A binder for this site has to cover small and branched nonpolar side chains while accommodating the polar and charged groups around them. The target, a BON domain-containing protein from an unclassified Curtobacterium, presents a mostly helical surface where alanines, valines and an isoleucine lie among glutamates, asparagines and arginines. Every structure and binding outcome here is a computational prediction, and none comes from an assay.

Target sequence: MTDTHLQSLALAGVVASGLPNPLPASSARYTVPAVFNRRPEPMEAQAIVTSSVRNAMATAGYPEVTLEIADRRLLIGHTSLEELEQGLAEEIATVVDEISRNVAVEKQRRIDVAQGEAEDRDARAKEVTRAAERISFTPRGRA

Starting minibinder, 63 residues: DDDDEEEEIDFFYFQINLVLSMAKRFVRKIRRRNGGEDARKKIRKVFAFFLLMIIDIYRKYFS

The binder's first helix lays F11, F14, L18, M22 and F26 against the target, with salt bridges from D10 and R25. Its second helix adds F49, M53 and K60. Each candidate carries substitutions in the binder and is compared with the baseline, the best design so far.

## Candidate 1

Is the binder weaker or stronger with D10→E, R25→Q and F26→L? Weaker, by prediction. Glutamine at 25 still hydrogen-bonds to target E98 but lacks the charge for arginine's salt bridges to E91 and E98. Leucine at 26 loses target A56, while glutamate at 10 keeps the bridges to target R109 and R110. The lost charge is a plausible cause, though it is not isolated.

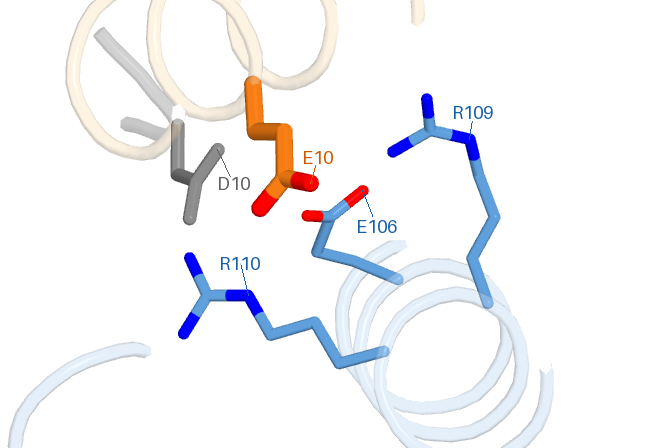
D10→E beside target E106, R109 and R110, with the old side chain gray, the new one orange and target residues blue. Here and below, any dashes link polar atoms that lie close in one sampled model; only those that persist from model to model count as bonds in the text.

## Candidate 2

Do F14→L, L18→A and K60→F favour binding or disfavour it? They are predicted to disfavour it strongly. In the baseline, F14 rests against target M43, A47, N102 and V103, L18 meets target I99 and N102, and K60 hydrogen-bonds to target S51. The variant cannot be placed reliably, perhaps because it removes both nonpolar bulk and a hydrogen-bond donor.

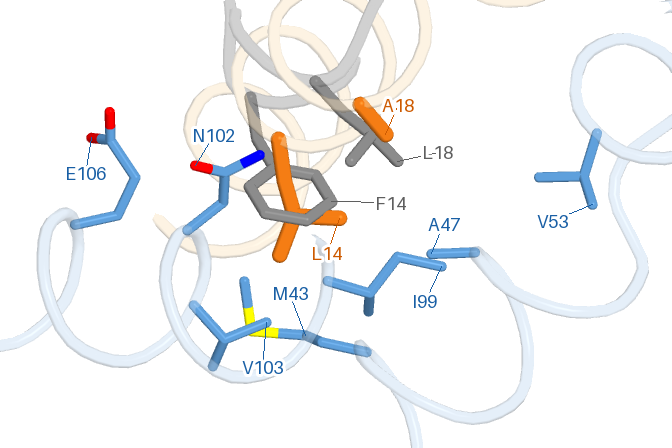
F14→L and L18→A near target M43, A47, I99, N102 and V103.

## Candidate 3

Does the variant with F11→L, L18→I and M53→I retain, exceed or fall short of the baseline's binding? It is expected to fall far short. The original side chains meet target Q46, I99 and N55 respectively, among others. All the replacements are hydrophobic, yet no dependable complex emerges, which suggests that shape matters at one or more of these positions.

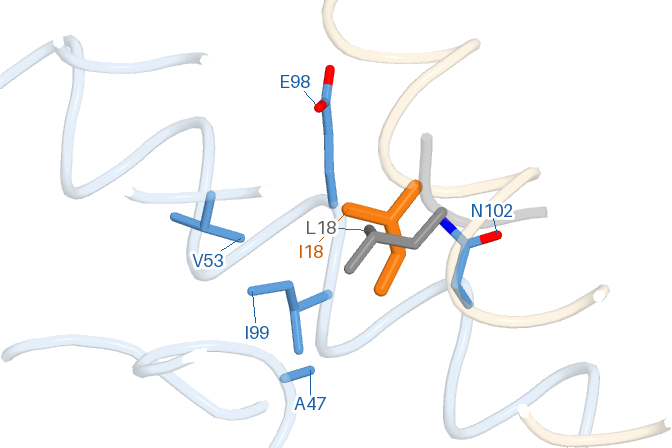
L18→I among target A47, V53, E98, I99 and N102.

## Candidate 4

Weaker or stronger: the binder with F11→N and S21→Y? Much weaker, as modelled. Asparagine replaces the ring lying on target Q46, and bulky tyrosine replaces the serine that hydrogen-bonds to target N102. The new contacts are uncertain, but either lost packing or crowding could be responsible.

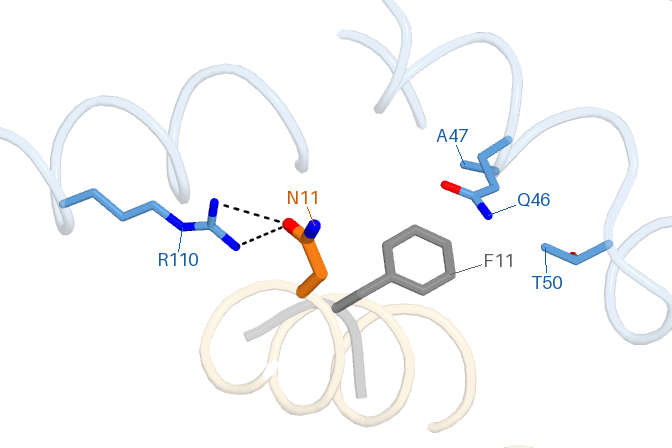
F11→N near target Q46, A47, T50 and R110.

## Candidate 5

Do Y13→R and S21→T favour binding or disfavour it? The prediction is that they favour it, and both enter the baseline. Tyrosine at 13 has no lasting contact, whereas arginine forms a salt bridge with target E106 and lies against target R109 despite their shared charge. Threonine at 21 keeps the hydrogen bond to target N102 and, with an extra methyl group, also touches target E98. Either gain may outweigh binder L18's lost contact with N102.

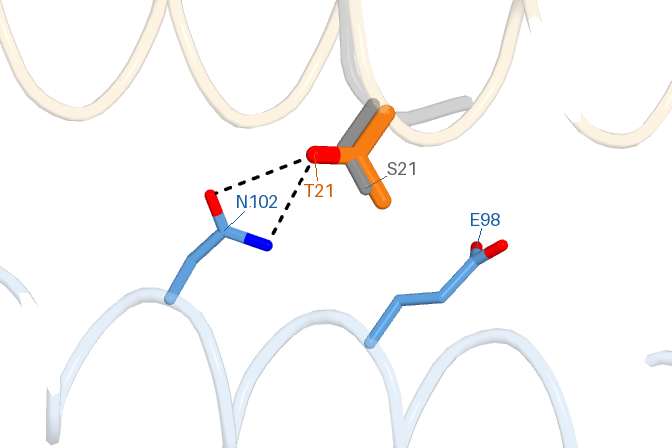
S21→T beside target E98 and N102.

## Candidate 6

With F11→S and M53→L, does binding match, exceed or fall short of the baseline's? Computed binding falls far short. Binder F11 by now covers target M43, Q46 and A47, and M53 reaches from the second helix to target S52 and N55. The variant's placement is unclear. Serine probably cannot fill the ring's space, although the branched leucine may contribute too.

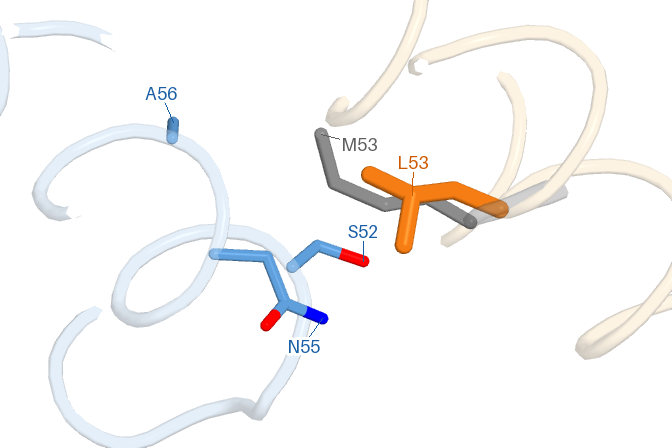
M53→L near target S52, N55 and A56.

## Candidate 7

Does M22→L alone make the binder weaker or stronger? Far weaker, in the prediction. Methionine sits midway along the first helix's binding face, against target A56, and leucine leaves no trustworthy bound arrangement. Since the two are similar in size and both nonpolar, the spot seems to need methionine's flexible, unbranched chain.

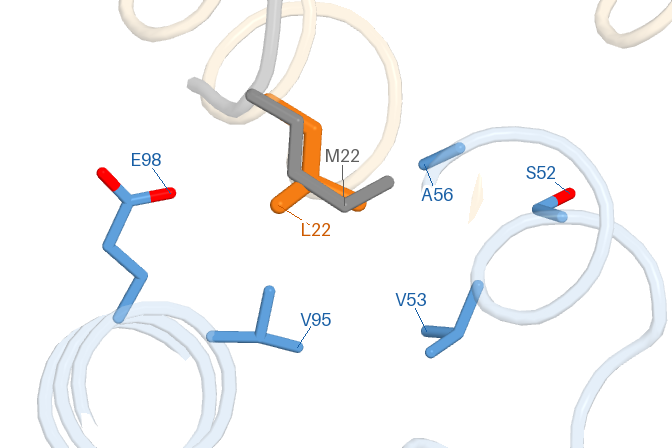
M22→L among target S52, V53, A56, V95 and E98.

## Candidate 8

Is binding favoured or disfavoured by M22→H and I57→N? Heavily disfavoured, as computed, with no settled fit. Histidine brings a rigid, polar ring to the position facing target A56. Binder I57, on the second helix, only grazes target S52, so position 22 is the likelier cause, though asparagine could also unsettle the helix.

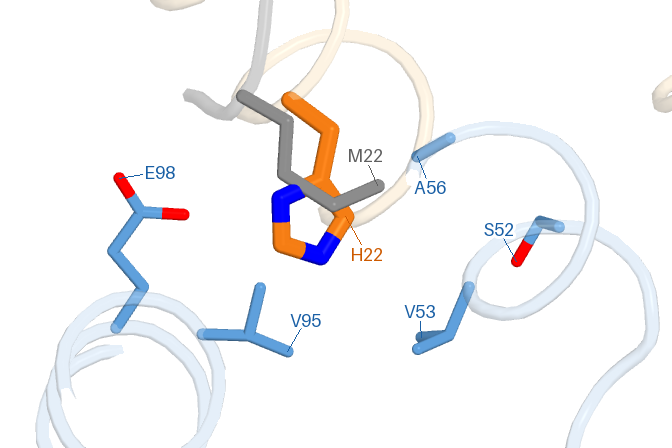
M22→H among target S52, V53, A56, V95 and E98.

## Candidate 9

Does the variant with F14→A, T21→S and M53→F retain, exceed or fall short of baseline binding? It is predicted to fall far short, and its orientation is unresolved. Alanine removes the ring spanning target M43, A47, N102 and V103, while phenylalanine adds bulk beside target S52 and N55. The starting design tolerates serine at 21, so suspicion falls mainly on the other substitutions.

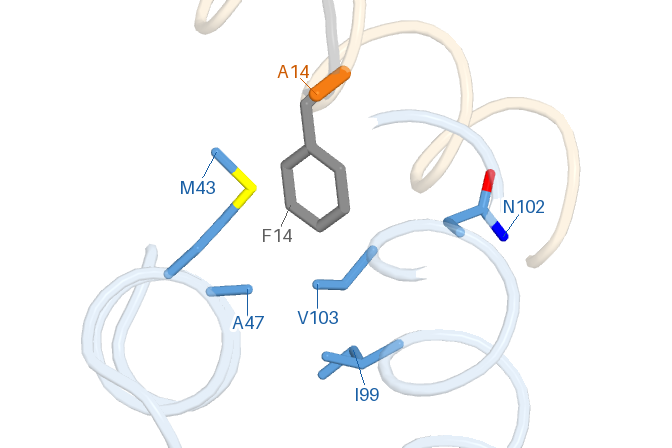
F14→A, laid onto the earlier design's pose, near target M43, A47, N102 and V103.

## Candidate 10

Weaker or stronger: the binder with T21→E and R25→D? Much weaker, according to the model. Both original residues touch target E98, and the arginine pairs with it and with target E91. No reliable geometry results, but repulsion is a reasonable inference when new carboxylates face an acidic patch.

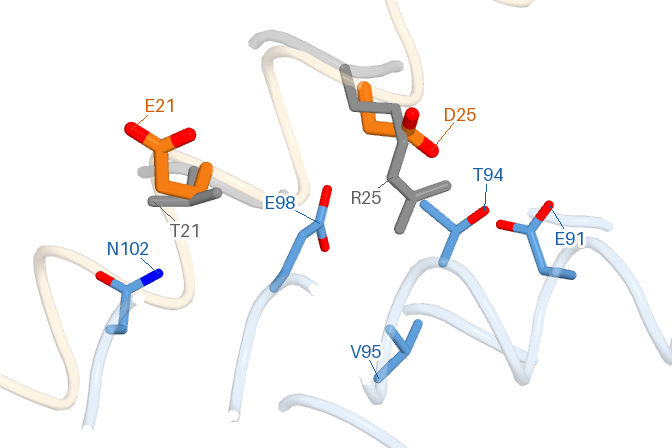
T21→E and R25→D facing target E91, T94, E98 and N102.

## Candidate 11

Does K29→R favour binding or disfavour it? It favours predicted binding and is carried forward. Lysine, late in the first helix, only brushes target E91, whereas arginine forms a salt bridge with it. Arginine's longer reach and broader charged group probably close the gap, since the charge itself is unchanged.

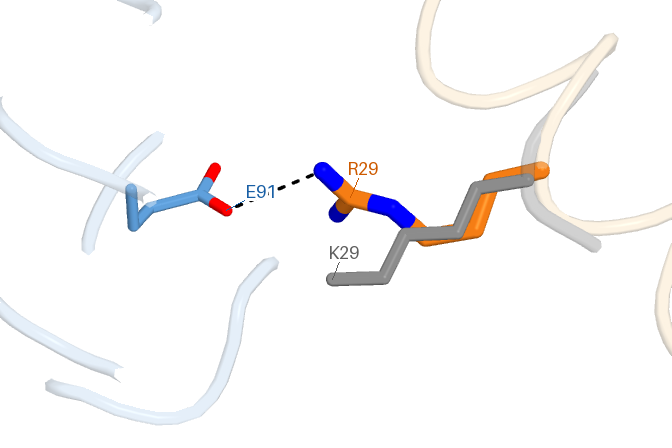
K29→R beside target E91.

## Candidate 12

With F14→T and K60→H, does the binder equal, exceed or fall short of the baseline? Its expected binding falls far short. Binder K60 by now hardly meets target S51, while F14 still spans target M43, A47, N102 and V103. The complex becomes uncertain, plausibly because a small, polar threonine cannot stand in for the aromatic ring.

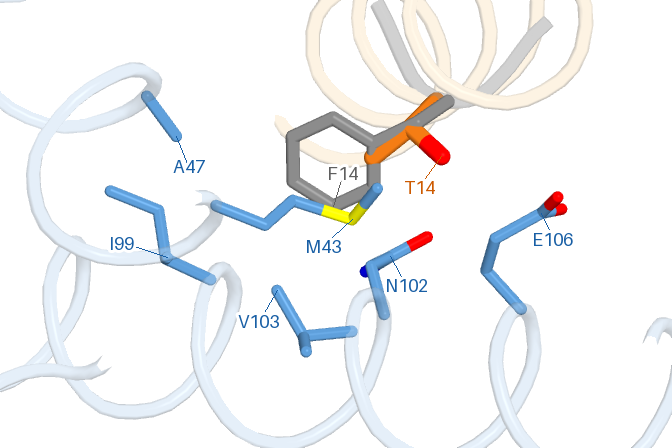
F14→T, laid onto the earlier design's pose, near target M43, A47, N102 and V103.

## Candidate 13

Is the binder weaker or stronger with L18→F? Far weaker, by prediction. Leucine nestles against target E98 and I99, and with phenylalanine no convincing fit appears. The ring may be too large. Alanine and isoleucine also fare badly here, albeit alongside other substitutions, which is consistent with a space shaped for leucine.

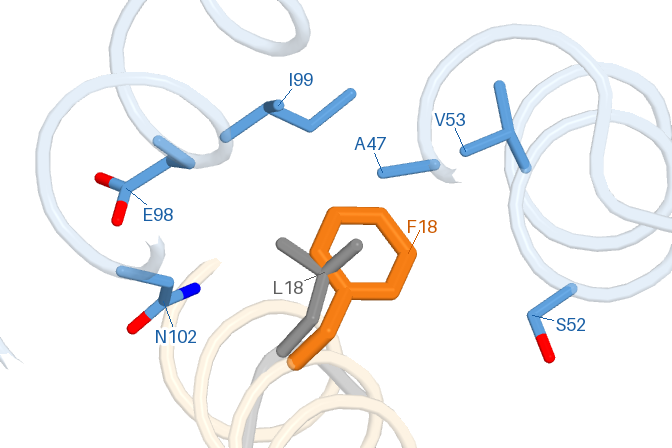
L18→F among target A47, V53, E98, I99 and N102.

## Candidate 14

Do Q15→L and S63→P favour binding or disfavour it? They favour it in the model, and both join the baseline. Glutamine at 15 skims target T50, and leucine skims T50 and S52. Position 63, at the binder's end, makes no persistent contact either way. Meanwhile binder M22 loses target S52 and binder F26 loses target A56, so the contacts do not explain the gain.

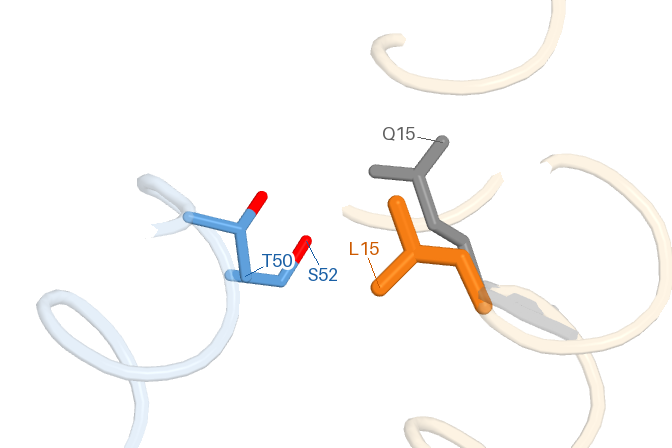
Q15→L beside target T50 and S52.

## Candidate 15

Does the variant with N17→T, M22→I and R25→N retain, exceed or fall short of baseline binding? It is computed to fall far short, without a clear docking position. Binder N17 scarcely reaches target N102, so the larger costs probably lie elsewhere. Isoleucine puts a branched chain opposite target A56, and neutral asparagine cannot keep the salt bridges to target E91 and E98.

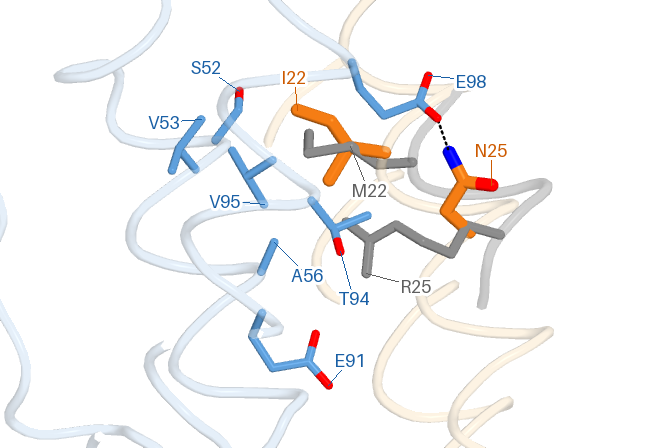
M22→I and R25→N near target A56, E91, T94 and E98.

## Candidate 16

Weaker or stronger: the binder with D10→S, I43→V and F49→I? Stronger, as predicted, and all three are kept. Aspartate at 10 pairs with target R109 and R110 but sits close to the like charge of target E106. Serine gives up those bridges and hydrogen-bonds to E106 instead.

On the second helix, position 43 has no regular target contact, and isoleucine at 49 only grazes target T59, where phenylalanine rests on N55 and T59. Binder L15 now settles on target T50, and binder F26 regains target A56. Relieved repulsion or a better seated first helix could explain the result, but no substitution can be credited alone.

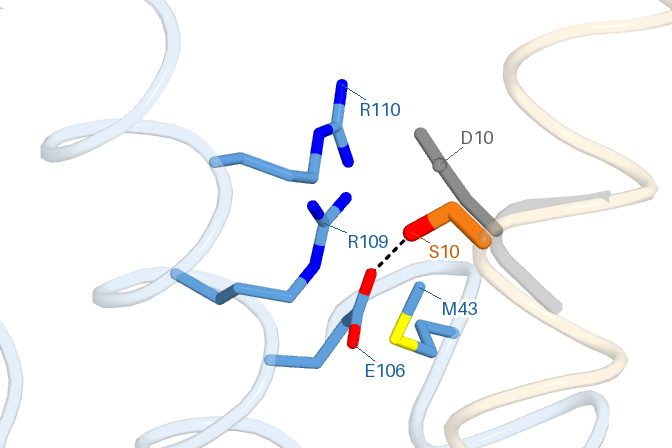
D10→S near target M43, E106, R109 and R110.

## Candidate 17

Does D56→E favour binding or disfavour it? Neither, it seems: predicted binding is about the same, and the baseline stands. Aspartate on the second helix has no consistent partner, and the longer glutamate just reaches target N55, apparently too lightly to matter.

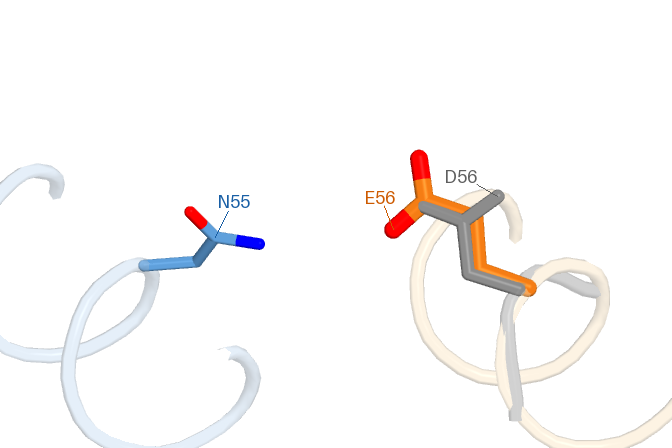
D56→E beside target N55.

## What does this target want from a binder?

The best design is candidate 16, which has a confidently modelled interface and far better predicted binding than the start. It carries D10→S, Y13→R, Q15→L, S21→T, K29→R, I43→V, F49→I and S63→P.

Final sequence: DDDDEEEEISFFRFLINLVLTMAKRFVRRIRRRNGGEDARKKVRKVFAIFLLMIIDIYRKYFP

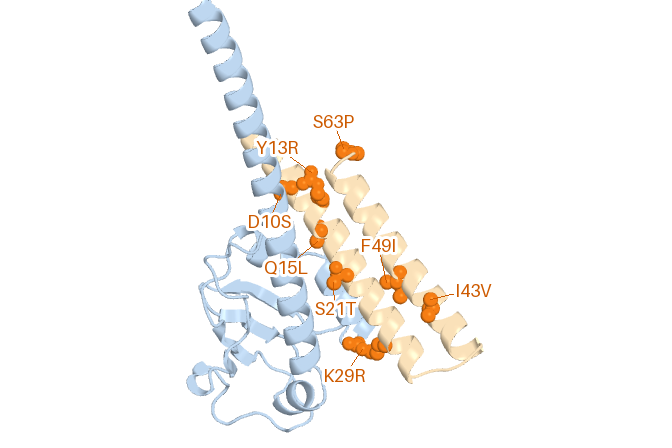
The final complex, with the target pale blue, the binder pale orange and side chains that differ from the start as orange spheres.

The predictions favour an interface carried by the binder's first helix, with a closely fitted nonpolar stripe. Phenylalanines at 11 and 14 cover target M43 and A47, leucines at 15 and 18 meet target T50 and I99 respectively, methionine at 22 rests on target A56, and phenylalanine at 26 extends to target T59 and A60. The second helix adds mainly M53, against target N55.

Around that stripe, they favour partners for the target's glutamates: arginine at 13 for E106, at 25 for E91 and E98, and at 29 for E91. Small hydroxyl side chains suit positions 10 and 21, where they hydrogen-bond to target E106 and N102 respectively.

They disfavour shrinking the rings at 11 and 14, removing the positive charge at 25, and putting bulky or acidic residues at 21, although these lessons come from combined substitutions. The clearest warnings are L18→F and M22→L: at those positions, even exchanging one hydrophobic side chain for another can sharply reduce predicted binding.